The target is a bacterial ChrR-like cupin domain-containing protein.

Target sequence: MTDIFMAAMKDGDVVTFHTVETSKQEWEYGGSEGFWLKRLYDRPKAREQTFLMKVDAGAHAESHAHDQTEQIFVVDGTFYDQMRTYNAGDYVLREAGTNHTAGSATGATVLVVYTP

Starting nanobody sequence: QVQLQESGGGLVQAGGSLTLSCAVSGLAVSDLAMGWFRQAPGKEREFVAAIARGDGRTYYTDSVKGRFTISRDNAKNTVFLQMNSLKPEDTAVYYCAASSFPFVKDYASEDWYDYWGQGTQVTVSS

Backbone model:
Amino acid sequence: MTDIFMAAMKDGDVVTFHTVETSKQEWEYGGSEGFWLKRLYDRPKAREQTFLMKVDAGAHAESHAHDQTEQIFVVDGTFYDQMRTYNAGDYVLREAGTNHTAGSATGATVLVVYTP
Amino acid sequence: QVQLQESGGGLVQAGGSLTLSCAVSGLAVSDLAMGWFRQAPGKEREFVAAIARGDGRTYYTDSVKGRFTISRDNAKNTVFLQMNSLKPEDTAVYYCAASSFPFVKDYASEDWYDYWGQGTQVTVSS
Repeated sequence: MTDIFMAAMKDGDVVTFHTVETSKQEWEYGGSEGFWLKRLYDRPKAREQTFLMKVDAGAHAESHAHDQTEQIFVVDGTFYDQMRTYNAGDYVLREAGTNHTAGSATGATVLVVYTP
Repeated sequence: QVQLQESGGGLVQAGGSLTLSCAVSGLAVSDLAMGWFRQAPGKEREFVAAIARGDGRTYYTDSVKGRFTISRDNAKNTVFLQMNSLKPEDTAVYYCAASSFPFVKDYASEDWYDYWGQGTQVTVSS
């Protein structure tokens, strides 16, 4: 990526960036009570999806599975699954097809990335 | 892996009814958004109906509203399309489709469905 970016800038090629100002977005219902999302990046043909997720204090979603690799970075607050509680700055990767719960005792904001 | 198998297609006279079924394996149907699409000969495949993951909100193309009903049975891991008041224009191959995406932006767009059945023929005679 870096080498390609440097070459494109050096050769004068147009470089396209995808940017989102999340402060200008509204939270959308995230499919479960107390879960909200802001969409950042969607490429369904590539099976990629990235969003910011806000979890209200006390919110809990029952065990479910996704057919995609799920990566989570905790931006703020605390976030848990059936294995542990994660603090801000923590990262977890869940393989496709893994059953897991999700929730927050304190409220949280997390970055969620889905890839194949 | 998620697999979809349609059944229930056939020949029916105009004004009749059919129920299509889509058996799902590999994931619980409640963890998927499910859709039905159809393709008439020489035409592009078009959206018919969808049922959202979780809360089960339903969506329909205008031409089938009031005549078709999508539903699911989580215990049987199956999605249904009840088709009533059938017209010759409903003649098509009907495909079951599934979306494993946690959040579907457009239920009528094929881009959001990553699993597809083989299709079942519905023929409505006048």

All structures here are predicted, and every judgment about binding is drawn from them rather than from measurement.

The first variant puts asparagine in place of the binder's Trp112 (numbering runs sequentially along each chain), a CDR3 residue that rests against the target's Asp42 and Pro44. It comes out behind the starting design in the prediction. The model can no longer place the binder with confidence, probably because a small polar amide cannot replace the broad surface of an indole ring.

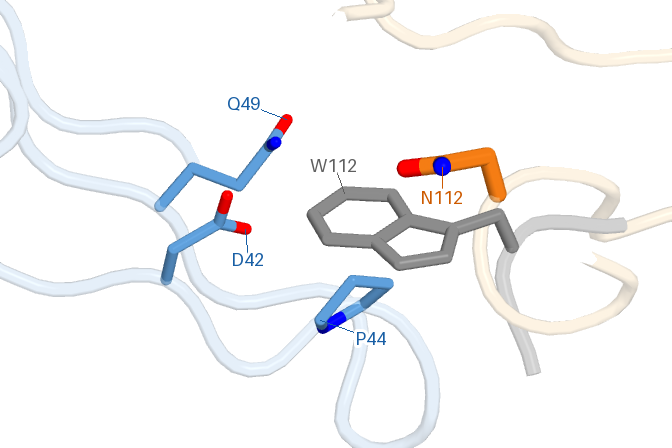
Asparagine in place of Trp112, with the old side chain in gray, the new one in orange and the target's Asp42, Pro44 and Gln49 in blue. In every panel, a dashed line is a polar contact in that particular model; the text follows the consensus of the predictions, so the two can differ.

Arginine goes in place of Lys105, a CDR3 residue that only grazes the target's Arg39. The variant ranks about level with the start and is not kept. Arg105 lies against Arg39, bringing like charges together, while the binder's Phe103 trades the target's Gly30 and Phe51 for Glu28 and Arg39. Added packing and repulsion may roughly cancel.

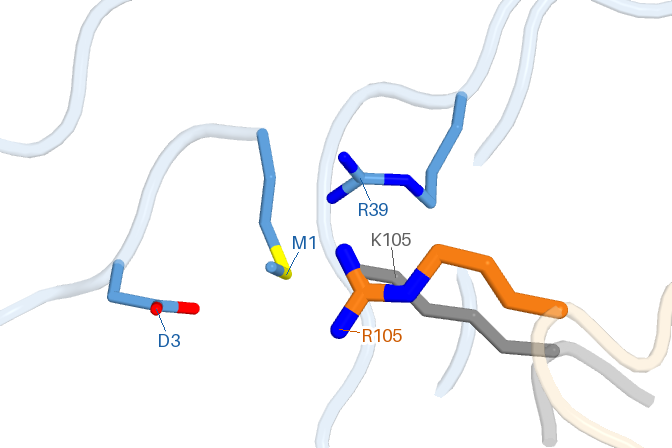
Arginine in place of Lys105, with the target's Met1, Asp3 and Arg39.

Asparagine in place of Asp114 alters a CDR3 residue that forms a salt bridge with the target's Arg47. The ranking hardly moves, so the start remains the running best. Asn114 only brushes the target's Arg47 and Asp67. The binder's Ser100 shifts its hydrogen bond from Arg47 to Asp67, and its Asp55 gains one to the target's Tyr29, which may offset the lost salt bridge.

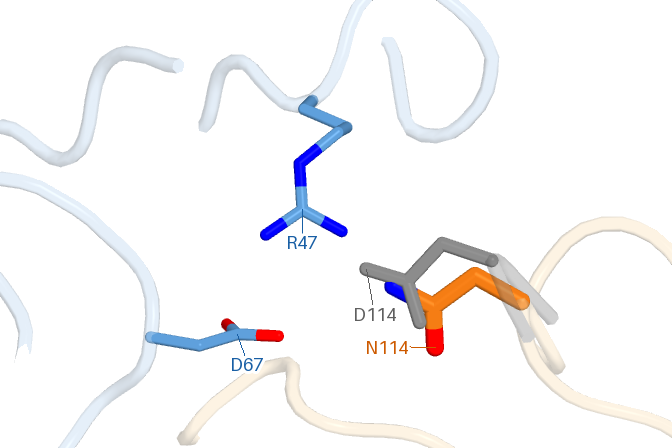
Asparagine in place of Asp114, with the target's Arg47 and Asp67.

In CDR2, isoleucine goes in place of Asp55, which makes light contact with the target's Tyr29. By the model, this variant is less likely to bind. No reliable pose emerges, and so faint an original contact does little to explain why. A branched, oily side chain may suit this loop less well than aspartate.

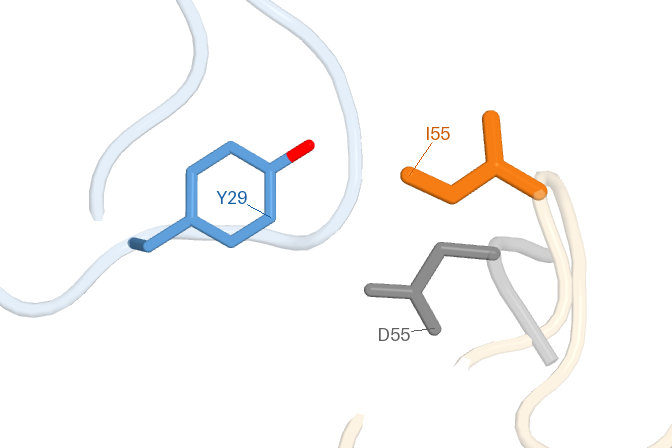
Isoleucine in place of Asp55, beside the target's Tyr29.

The next variant has phenylalanine in place of the binder's Trp112, the ring lying against the target's Asp42 and Pro44. It ranks worse than the start, and its position on the target is uncertain. Since both asparagine and phenylalanine fall short, the site seems to need more than an aromatic ring, perhaps tryptophan's particular size and shape.

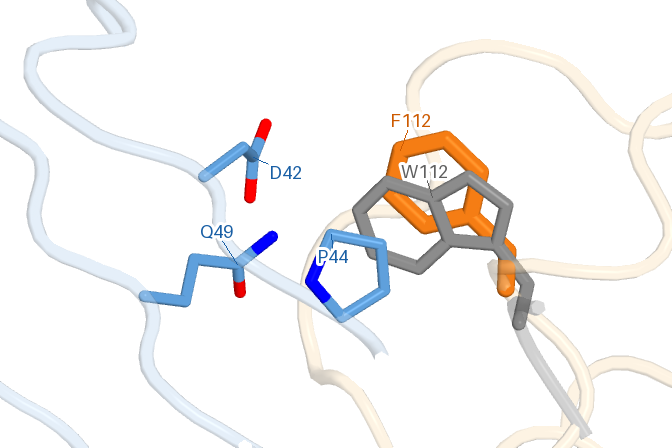
Phenylalanine in place of Trp112, with the target's Asp42, Pro44 and Gln49.

Tyrosine goes in place of Arg53, a CDR2 residue with no consistent partner on the target. This variant comes out ahead in the prediction and becomes the running best. Tyr53 lightly touches the target's His64 and His66, while the binder's Asp55 and Pro102 settle against the target's Tyr29 and Phe51, respectively. A neutral ring may be a better neighbour for histidines than a flexible cation, although the benefit could also come from the closer fit elsewhere.

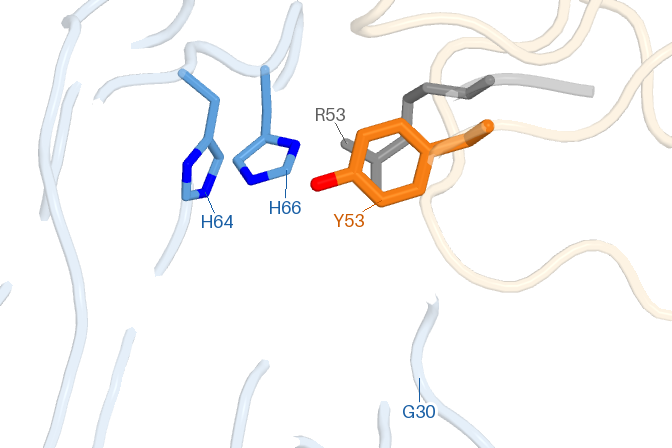
Tyrosine in place of Arg53, with the target's Gly30, His64 and His66.

With Tyr53 carried forward, leucine goes in place of Phe103 in CDR3. The old ring sits among the target's Glu28, Leu37, Arg39 and Phe51, and its backbone hydrogen-bonds to Arg39 and Gln49. The variant ranks worse. Leucine keeps the backbone bonds and most of the packing but misses Phe51, and the binder's Phe101 loses the target's Gln68. The smaller side chain probably fills this partly hydrophobic space less completely.

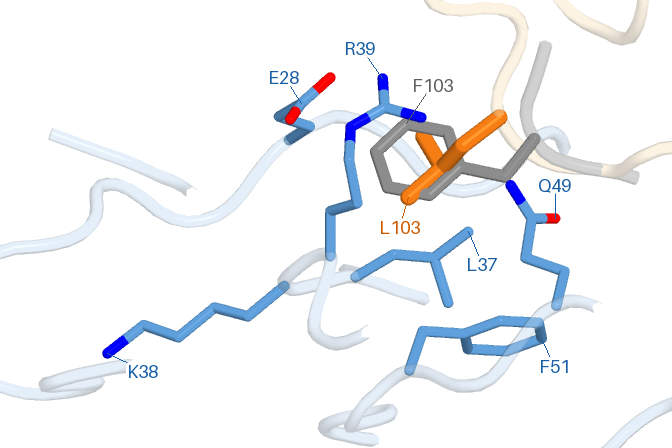
Leucine in place of Phe103, with the target's Glu28, Leu37, Lys38, Arg39, Gln49 and Phe51.

Histidine in place of Asp111 changes a CDR3 residue that leans on the target's Lys45 and forms a salt bridge with it. The prediction puts this variant behind the running best and finds no dependable pose for it. Histidine is bulkier than aspartate and lacks its negative charge, and either difference could matter beside a lysine.

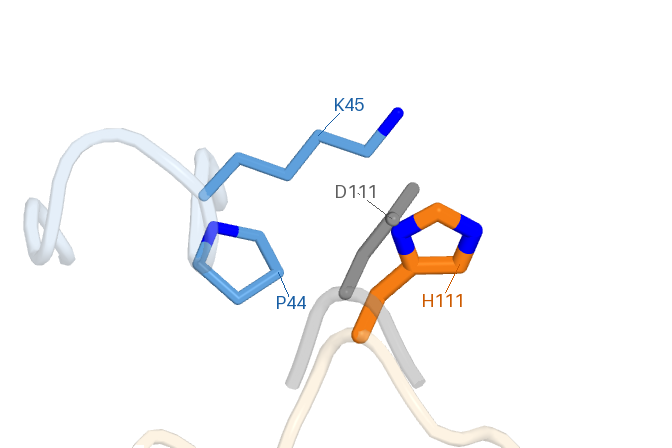
Histidine in place of Asp111, with the target's Pro44 and Lys45.

Leucine goes in place of Phe101, whose ring extends from CDR3 to meet the target's Pro44, Arg47, Glu48, Gln49 and Gln68. The variant ranks far better and becomes the running best. Leu101 keeps all those neighbours and adds the target's Tyr114. Nearby, the binder's Ser100 and Phe103 gain packing against the target's Gln68 and Met53, respectively, and its Asp111 backbone hydrogen-bonds to Arg47, although its Pro102 leaves the target's Phe51. A compact, branched side chain probably fits here better than a flat ring, letting the surrounding loop seat more closely.

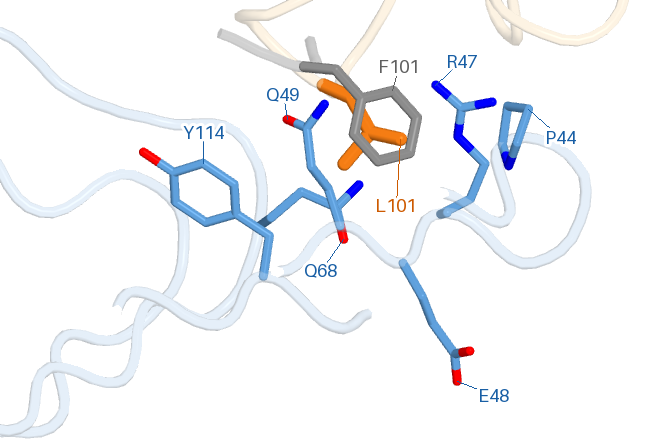
Leucine in place of Phe101, with the target's Pro44, Arg47, Glu48, Gln49, Gln68 and Tyr114.

On the binder carrying Tyr53 and Leu101, asparagine goes in place of Gly54, a CDR2 residue that just reaches the target's Gly31. This variant is less likely to bind, by the model. Asn54 presses against Gly31 and hydrogen-bonds to its backbone, and other contacts appear, including a salt bridge from the binder's Asp111 to the target's Lys45. However, the binder's Ser100 loses the target's Gln68, and its Leu101 loses the target's Glu48. The gains may come at the cost of how CDR3 is seated.

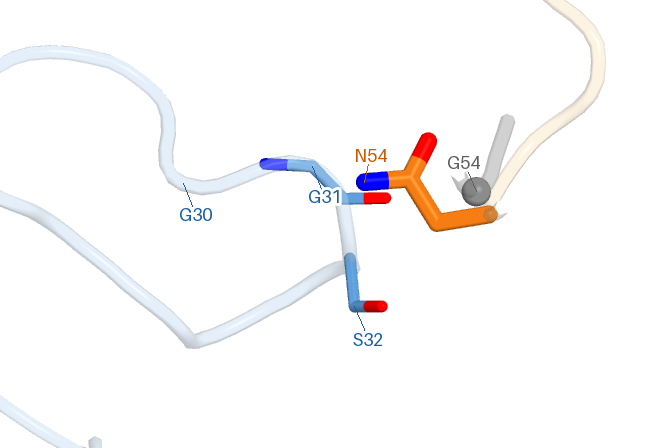
Asparagine in place of Gly54, with the target's Gly30, Gly31 and Ser32.

In CDR1, valine goes in place of Asp31, which lies against the target's His64 and Ala65 and hydrogen-bonds to the Ala65 backbone. The variant comes out behind in the prediction. Val31 finds no lasting contact, plausibly because its side chain cannot accept a hydrogen bond. The binder's Pro102 and Trp112 gain contact with the target's Gln49, but its Asp55 and Ser100 part from the target's Tyr29 and Gln68, respectively.

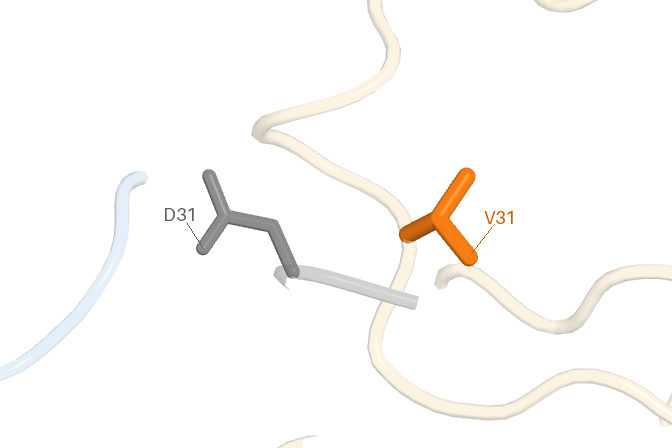
Valine in place of Asp31, with the old binder laid onto the new pose and no target residue near enough to draw.

Arginine in place of the binder's Lys105 is now tried on the running best, where the lysine rests against the target's Arg39. The two designs rank about equally, and lysine stays. Arg105 keeps that packing and forms a salt bridge with the target's Asp42, but its charge also sits close to Arg39. Attraction and repulsion probably balance.

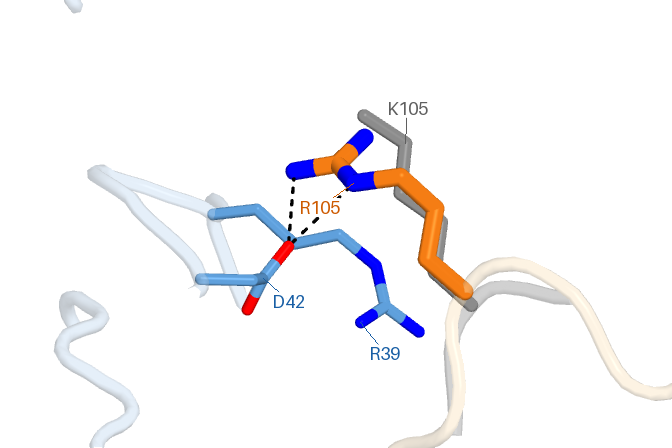
Arginine in place of Lys105, with the target's Arg39 and Asp42.

Asparagine in place of the binder's Asp114 is also tried in this setting, where the aspartate both lies against the target's Arg47 and pairs with its charge. The variant ranks better and takes over as the running best. Asn114 keeps the packing and hydrogen-bonds to Arg47, while the binder's Arg57 leaves the target's Tyr29. The same substitution made no clear difference in the starting design, so the intervening changes may have positioned the amide to engage Arg47. The contacts alone do not show why it is preferred to a salt bridge.

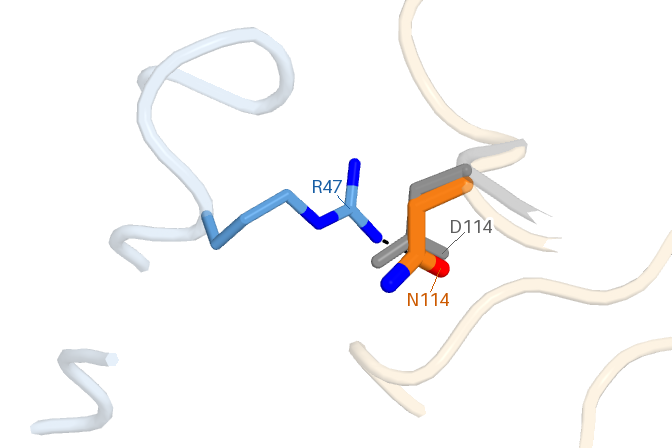
Asparagine in place of Asp114, beside the target's Arg47.

With Asn114 retained, leucine goes in place of Ser100. This CDR3 serine hydrogen-bonds to the target's Arg47 and Gln68 and nestles against Asp67 and Gln68. The variant falls far behind in the prediction. Leu100 keeps only Asp67, the binder's Ser99 and Asp111 lose their hydrogen bonds to Arg47, and its Leu101 loses the target's Tyr114. New CDR2 contacts with the target's Tyr29 and Gly31 do not compensate. A larger side chain with no hydroxyl probably disrupts this close polar network.

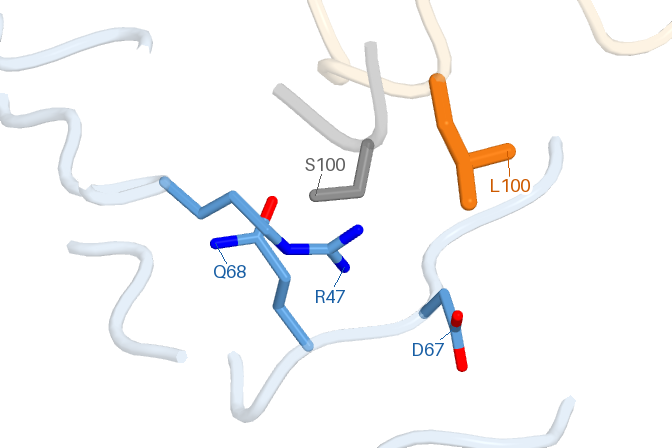
Leucine in place of Ser100, with the target's Arg47, Asp67 and Gln68.

Tryptophan goes in place of the binder's Asp111, which now touches the target's Pro44 and Lys45 and bonds to Arg47 through its backbone. By the model, the variant is far less likely to bind, and it cannot be placed with confidence. Histidine also ranked worse here, suggesting that a bulky ring is a poor replacement for a small acidic residue beside this helix.

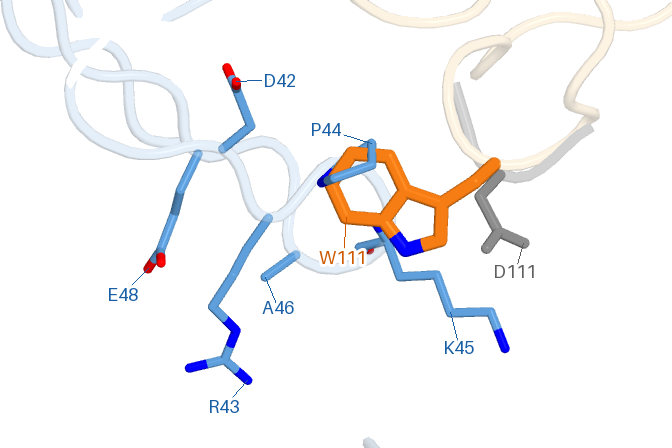
Tryptophan in place of Asp111, laid onto the earlier design's pose, with the target's Asp42, Arg43, Pro44, Lys45, Ala46 and Glu48.

Lysine in place of Tyr115 changes a CDR3 residue that hydrogen-bonds to the target's Asp67. The prediction is essentially a tie, so tyrosine stays. Lys115 only skims Asp67, forming no salt bridge despite the opposite charges, and the binder's Asp55 gains a hydrogen bond to the target's Tyr29. The tyrosine's bond may contribute little, or the new one may make up for it.

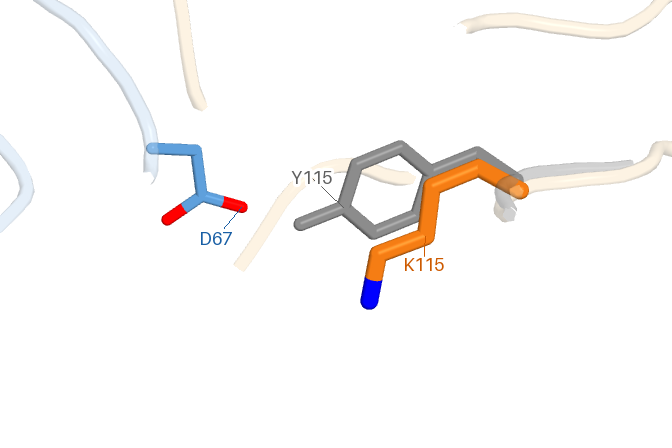
Lysine in place of Tyr115, beside the target's Asp67.

Tryptophan goes in place of the binder's Phe103, which at this stage is surrounded by the target's Gly30, Leu37, Phe51 and Met53, with backbone hydrogen bonds to Arg39 and Gln49. The variant ranks worse. Trp103 keeps those bonds and most of the packing but exchanges Met53 for Gln49, and the binder's Ser100 slips off the target's Asp67. With smaller leucine and larger tryptophan both behind, phenylalanine appears to be the closest fit of the three.

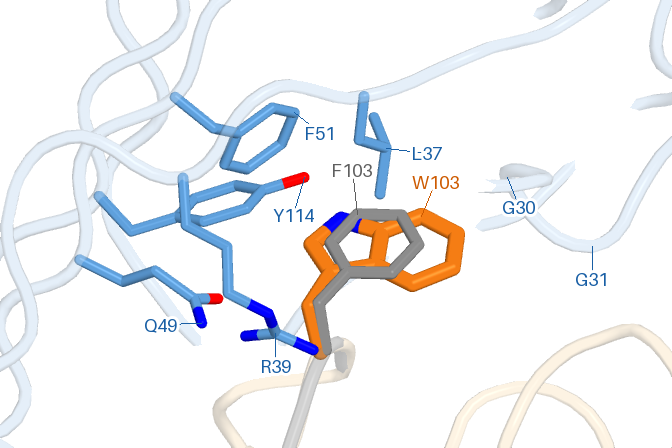
Tryptophan in place of Phe103, with the target's Gly30, Gly31, Leu37, Arg39, Gln49, Phe51 and Tyr114.

The best design overall carries tyrosine in place of Arg53, leucine in place of Phe101 and asparagine in place of Asp114. It ranks far better than the start, and its interface is predicted with confidence.

Final nanobody sequence: QVQLQESGGGLVQAGGSLTLSCAVSGLAVSDLAMGWFRQAPGKEREFVAAIAYGDGRTYYTDSVKGRFTISRDNAKNTVFLQMNSLKPEDTAVYYCAASSLPFVKDYASEDWYNYWGQGTQVTVSS

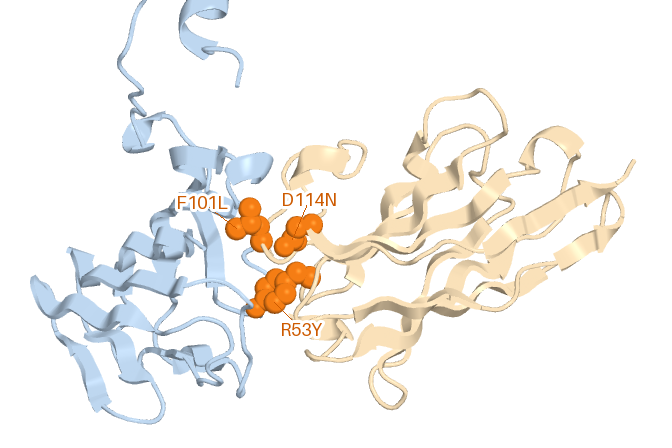
The whole final complex, with the target in pale blue, the binder in pale orange and the side chains that differ from the start as orange spheres.

Against this target, the predictions favor a binder whose CDR3 carries the interface with closely fitted hydrophobic side chains. They prefer leucine at binder position 101, among the target's Pro44, Gln49, Gln68 and Tyr114; phenylalanine at 103, against the target's Leu37, Phe51 and Met53; and tryptophan at 112, over the target's Asp42 and Pro44. Around the target's Arg47 they favor small polar binder residues: serine at 100, aspartate at 111 and, once Tyr53 and Leu101 are present, asparagine at 114.

The other loops give support, with the binder's Asp31 at the target's Ala65 backbone, Tyr53 against the target's His66, glycine kept at 54 and Asp55 beside the target's Tyr29. Arginine at binder position 105 and lysine at 115 are tolerated without predicted benefit. The model disfavors rings at 111, oily replacements at 31, 55 or 100, a smaller residue at 112, and a change of size in either direction at 103. It also suggests that a new contact in CDR2 is a poor trade when it loosens the CDR3 network around the target's Arg47 and Gln68.